# Mutating a minibinder against a Polyporales glycopeptide

The target is a glycopeptide from Polyporales.

Target sequence: MSLLRILSFVASASLAVAQITSETHTIVFDNRCGFGTPILKAQNGATLSTGGQFTVLGPLIGITAFLQTGSCGGNGEGCTMVATTLQNPPSPSLVSTTSIWLIQPHAFSVTSGFGYFNGCDGLGADCTNANCPTAFHSPGDTQVEVNCAANNVNLAITFCL

Starting minibinder: SARERNIRTVKEMLEARREKLDPELVDEFRRLLDAGDDDGIRAFKRRVYENASDDNYRRFLQLMGPLINSDPDDDGLFFAAV

Every structure here, and every verdict on binding, is computed rather than measured.

## Glu12Phe/Phe79Val

This variant brings a large loss in predicted affinity relative to the starting design, our first baseline. In that design, binder Glu12 in helix 1 rests against target Pro139, while the binder's loop residue Phe79 only grazes target Asn75. The variant cannot be placed reliably on the target, so its contacts are unknown, and the pair alone cannot show which mutation is responsible.

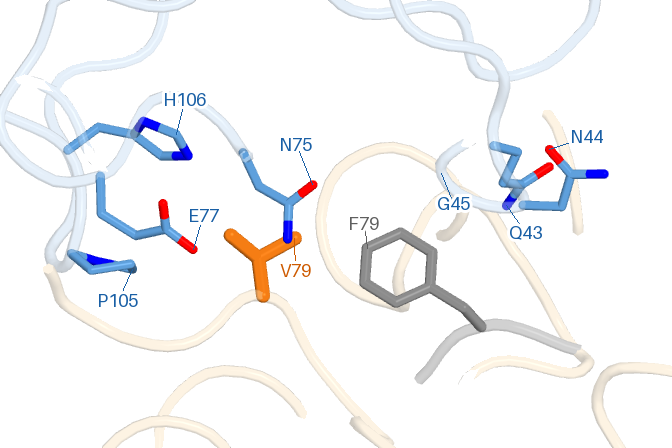
Phe79Val, overlaid on the earlier pose near target Asn75, Glu77 and Pro105, with the old side chain gray, the new one orange and target residues blue. The close-ups each come from a single predicted structure, whose polar contacts are dashed; the description keeps to bonds found in a majority of the models.

## Arg58Met/Phe79Leu

If the binder takes on Arg58Met/Phe79Leu, its binding is expected to be severely impaired. Binder Arg58, in helix 4, lies against target Ile61, Pro90 and Leu94 and hydrogen-bonds to target Gln87. Methionine is also long but lacks arginine's hydrogen-bonding tip. That may matter, though with two mutations and no dependable pose it remains a guess.

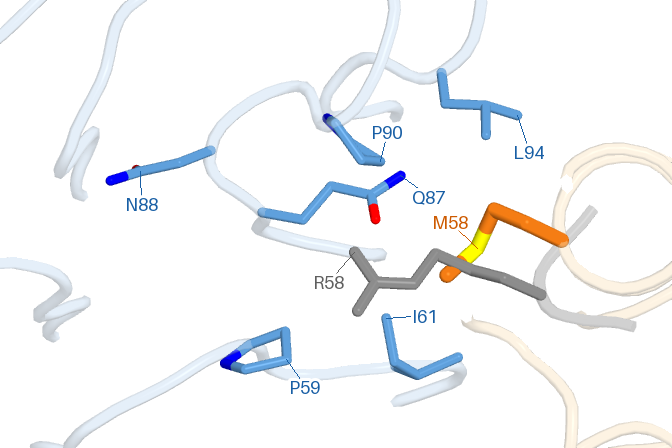
Arg58Met among target Ile61, Gln87, Pro90 and Leu94.

## Glu12Asp/Gln62Glu

Compared with the baseline, this variant ranks far lower for predicted binding. Binder Gln62, in helix 4, touches target Thr85 and hydrogen-bonds to target Gln87, Thr97 and the Val95 backbone. Glutamate removes its hydrogen-bond donor and adds a charge, while aspartate shortens the binder's reach toward target Pro139. Either could hurt, and no trustworthy pose emerges to help decide.

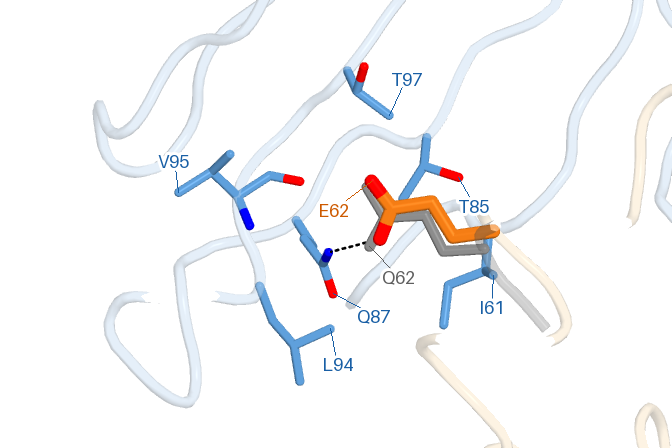
Gln62Glu with target Thr85, Gln87, Val95 and Thr97.

## Glu12Phe

On its own, Glu12Phe seems to hurt predicted binding badly. Binder Glu12 normally meets target Pro139, and with phenylalanine there the complex has no reliable arrangement. This mutation is therefore enough for a large loss without Phe79Val. Perhaps the rigid ring cannot fit where a flexible, charged side chain does.

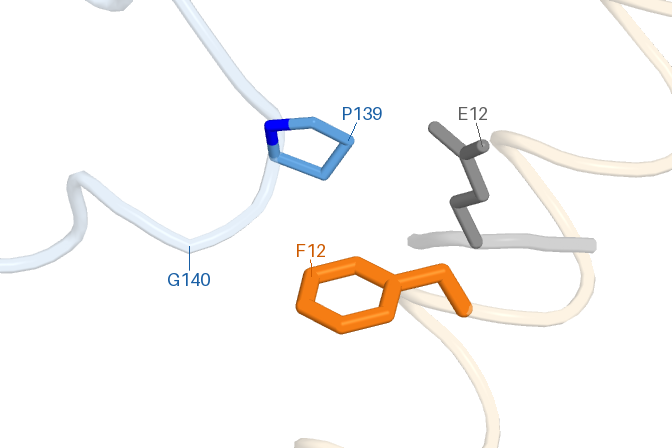
Glu12Phe beside target Pro139 and Gly140.

## Asp55Val

With Asp55Val in place, the binder is predicted to bind less well. Both side chains contact target Leu94, so the contacts do not explain the drop. One possibility is that aspartate suits this early part of helix 4 better than valine, whose branching close to the backbone is awkward in helices.

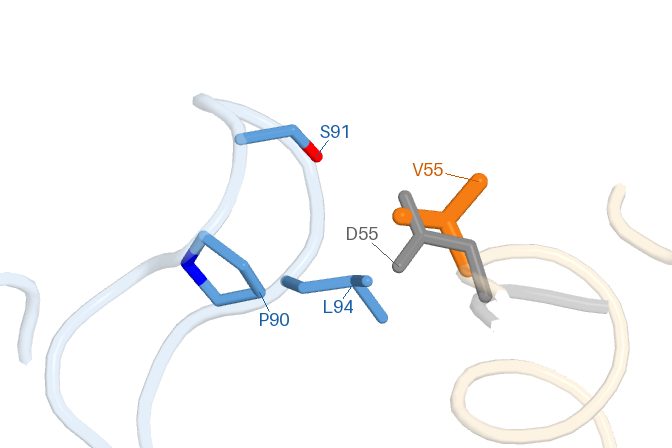
Asp55Val near target Pro90, Ser91 and Leu94.

## Asn69Arg

In the presence of Asn69Arg, modelled binding appears enhanced. Binder Asn69, in the loop after helix 4, only brushes target Gln43, Asn44 and Asn75. Arginine forms a hydrogen bond to the backbone of target Asn75, so its extra reach probably turns a marginal contact into a useful one. This variant becomes the baseline.

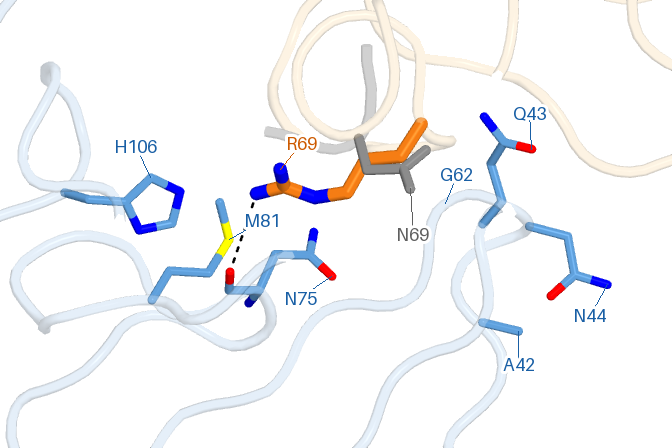
Asn69Arg with target Gln43, Asn44, Asn75, Met81 and His106.

## Phe79Glu

Phe79Glu leaves predicted affinity about level. Neither side chain holds a lasting contact with the target from this binder loop, which may be why such different chemistry is tolerated. A backbone hydrogen bond between binder Ser70 and target Gln43 disappears without evident cost. The mutation is not kept.

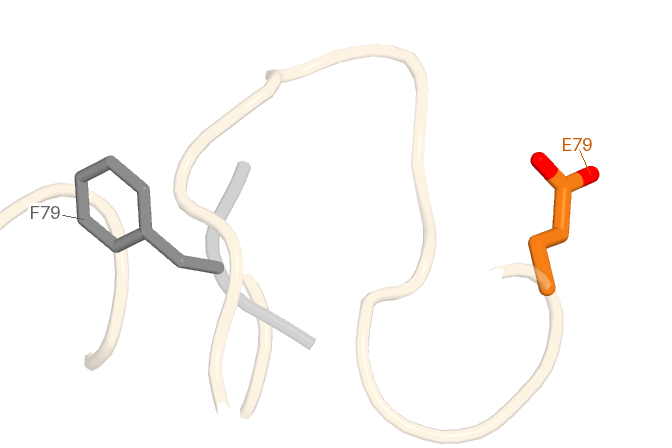
Phe79Glu, with the old binder overlaid on the new pose and no target residue close enough to draw.

## Arg59Phe

Giving the binder Arg59Phe is expected to weaken binding greatly. Binder Arg59, in helix 4, hydrogen-bonds to target Ser93 and leans on target Leu94. Phenylalanine touches both but cannot make the bond, which suggests that this position needs the polar tip or its charge as well as bulk.

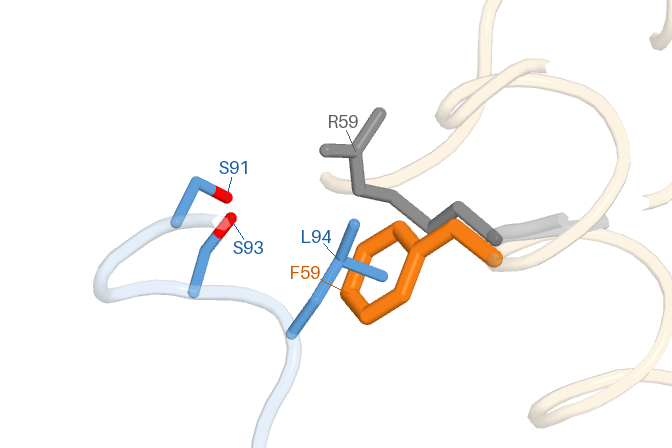
Arg59Phe next to target Ser91, Ser93 and Leu94.

## Thr9Val

Against the baseline, Thr9Val ranks lower for predicted binding. In binder helix 1, both residues make only glancing contact with target Ile103 and Pro139, so the interface offers no clear explanation. The swap replaces a hydroxyl with a methyl, and that hydroxyl may matter within the binder itself.

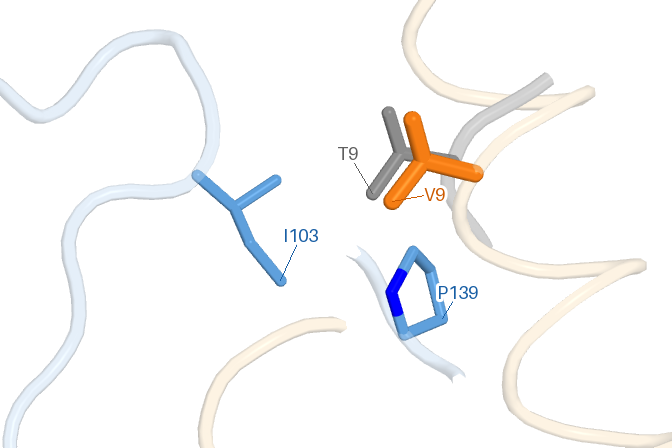
Thr9Val near target Ile103 and Pro139.

## Gln62Leu/Gly65Ser

This helix 4 pair seems to do predicted binding considerable harm. Binder Leu62 sits against target Thr85, Leu94 and Thr97 but gives up glutamine's hydrogen bonds to target Gln87 and the Val95 backbone. Binder Ser65 merely skims target Gln43 and Gly62, and the backbone bond from binder Ser70 to target Gln43 is lost. Trading hydrogen bonds for nonpolar contact is a plausible cause, but neither mutation is tested alone.

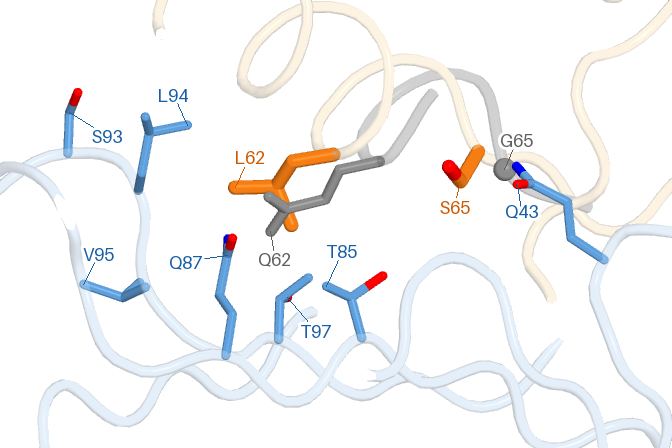
Gln62Leu/Gly65Ser with target Gln43, Thr85, Gln87, Val95 and Thr97.

## Ser70Gly

With Ser70Gly in place, the binder is predicted to hold the target better. This loop position keeps its backbone hydrogen bond with target Gln43, and neighboring binder Arg69 gains contact with target Met81. Glycine's backbone freedom may let the loop settle more closely. The mutation joins Asn69Arg in the baseline.

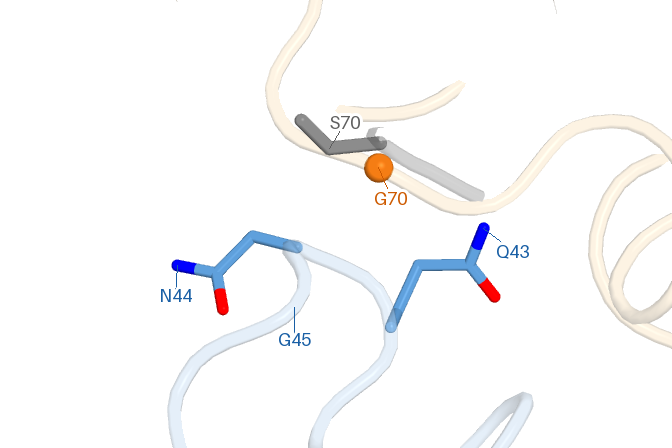
Ser70Gly alongside target Gln43, Asn44 and Gly45.

## Leu67Ser

With Leu67Ser present, computed binding appears sharply diminished. Binder Leu67, in helix 4, presses against target Trp101, whereas serine makes no stable contact. The binder also loses the contacts of its Arg58 with target Leu94 and its Pro66 with target Ala83. A new hydrogen bond from binder Arg17 to the target Pro139 backbone apparently cannot replace this hydrophobic packing.

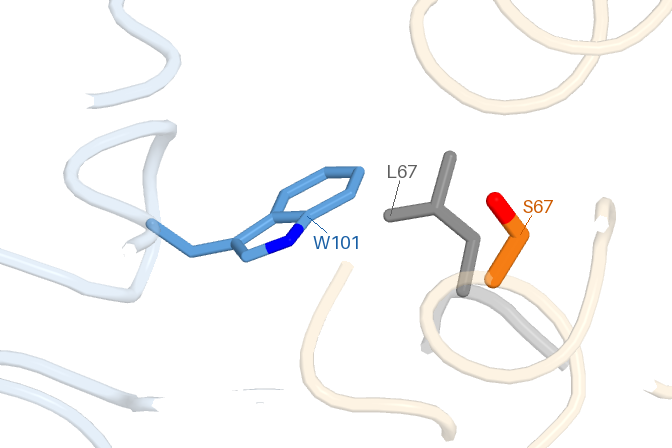
Leu67Ser beside target Trp101.

## Gly65Met/Leu67Lys

This variant yields a steep drop in predicted affinity. Binder Met65 reaches target Gly62, Ala83 and Thr84, but binder Lys67 loses leucine's hold on target Trp101, and the pose shifts. Binder Arg69 now lies against target Asn75, giving up its contact with target Met81 and a hydrogen bond to target His106. Given Leu67Ser, losing the leucine is a reasonable suspect, though methionine's bulk could contribute.

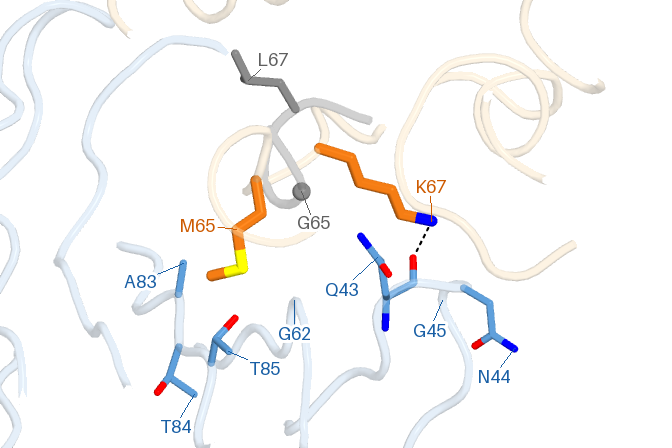
Gly65Met/Leu67Lys with target Gln43, Gly62, Ala83 and Thr84.

## Met13Phe/Arg58Tyr

If the binder adopts Met13Phe/Arg58Tyr, predicted binding suffers heavily. In the baseline, binder Met13 in helix 1 spans target Trp101 and Pro139. Binder Arg58 contacts target Pro59, Ile61 and Leu94 and hydrogen-bonds to target Gln87. Rigid rings may fit poorly in place of these flexible chains, but there is no credible pose to inspect, and the two effects cannot be separated.

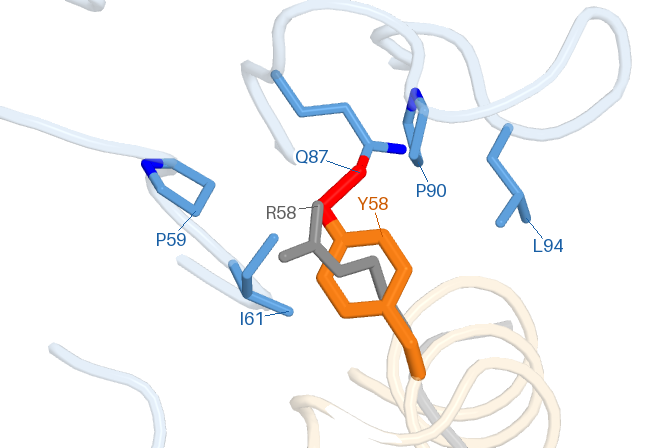
Arg58Tyr among target Pro59, Ile61, Gln87 and Leu94.

## Ala16Ile/Tyr49Met

Set beside the baseline, this variant ranks higher for predicted binding. Binder Ala16, in helix 1, scarcely reaches target Pro139 and Gly140, while the larger isoleucine settles against that proline. In helix 3, binder Met49 keeps tyrosine's contact with target Gln43 and adds target Asn44. Either gain in packing could be responsible, and both mutations enter the baseline.

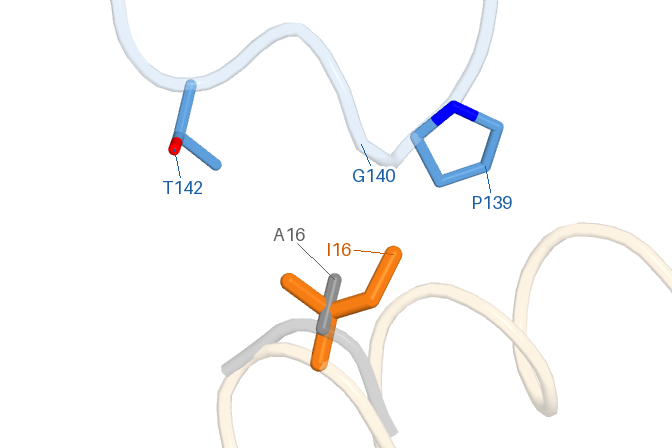
Ala16Ile near target Pro139, Gly140 and Thr142.

## Gly70Asp

Gly70Asp seems to make little difference to predicted binding. The backbone bond with target Gln43 survives, and aspartate adds contact with target Asn44. Binder Asp71 trades its backbone bond with target Asn44 for packing and a hydrogen bond with target Asn75, while binder Pro72 meets target Gly45. These changes may roughly cancel. Aspartate, like glycine, tolerates unusual loop geometry, which might explain why both fare better than serine. The baseline keeps glycine.

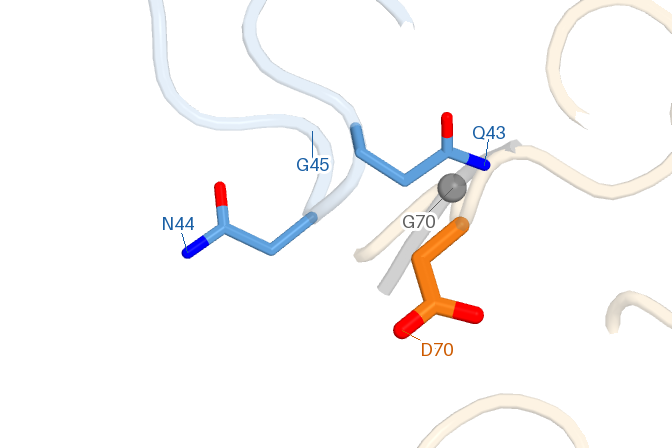
Gly70Asp alongside target Gln43, Asn44 and Gly45.

## Arg5Leu/Gly65Ile

Carrying Arg5Leu/Gly65Ile, the binder is expected to bind more weakly. In helix 1, binder Leu5 still touches target Gln104 but lacks arginine's hydrogen bond to it. Binder Ile65 contacts target Gly62, and the backbone hydrogen bond that glycine made to target Gln43 is gone. Either lost bond could account for the decline, and neither mutation is kept.

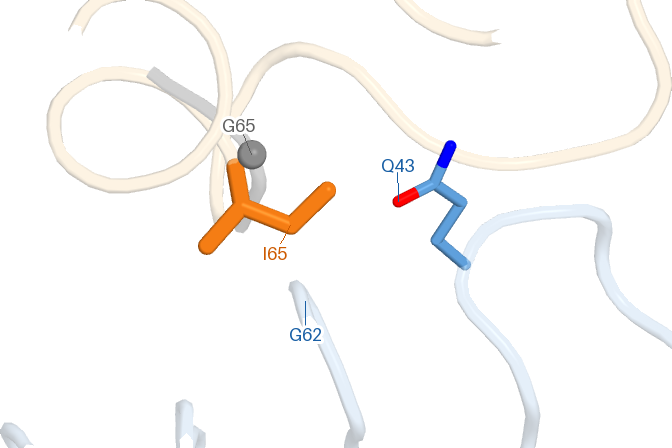
Gly65Ile with target Gln43 and Gly62.

## The final design

The best design carries Ala16Ile/Tyr49Met/Asn69Arg/Ser70Gly. It ranks far above the start for predicted binding, and its interface is modelled with confidence.

Final sequence: SARERNIRTVKEMLEIRREKLDPELVDEFRRLLDAGDDDGIRAFKRRVMENASDDNYRRFLQLMGPLIRGDPDDDGLFFAAV

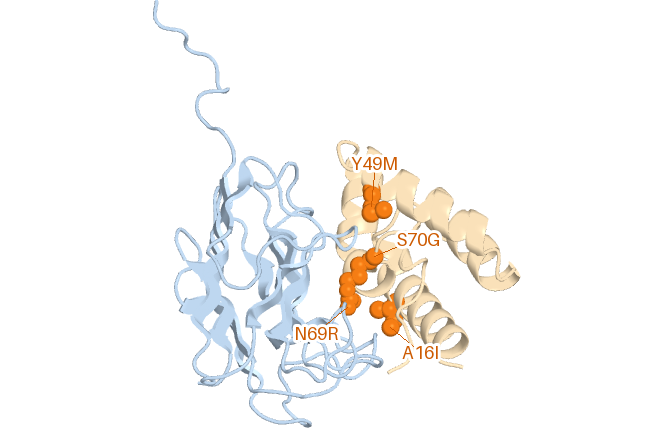
The final complex, with the target pale blue, the binder pale orange and side chains that differ from the start as orange spheres.

## What this target wants from a binder

The predictions favor a helix 4 that combines hydrophobic packing with hydrogen bonds. Binder Pro66 and Leu67 cover target Trp101, and position 67 appears to need a nonpolar side chain. Binder Arg58, Arg59 and Gln62 offer hydrogen-bond donors to the target stretch from Gln87 to Thr97. The evidence is cleanest for binder Arg59 and Leu67, each mutated alone.

In helix 1, the favored design surrounds target Pro139 with flexible Glu12 and Met13 and hydrophobic Ile16. On either side, binder Arg5 hydrogen-bonds to target Gln104, and binder Arg17 forms a salt bridge with target Glu145. Elsewhere, binder Met49 lies against target Gln43 and Asn44. The binder's loop does best with a long donor, arginine, at 69 to reach target Asn75 and His106, and with glycine or aspartate at 70.

The predictions argue against phenylalanine at binder positions 12 and 59, valine at 9 and 55, and polar residues at 67. Glycine is the safer choice at binder position 65, although its replacements appear only in pairs. Above all, avoid swapping a side chain that hydrogen-bonds to the target for a greasy one: every variant that does so is predicted to bind worse.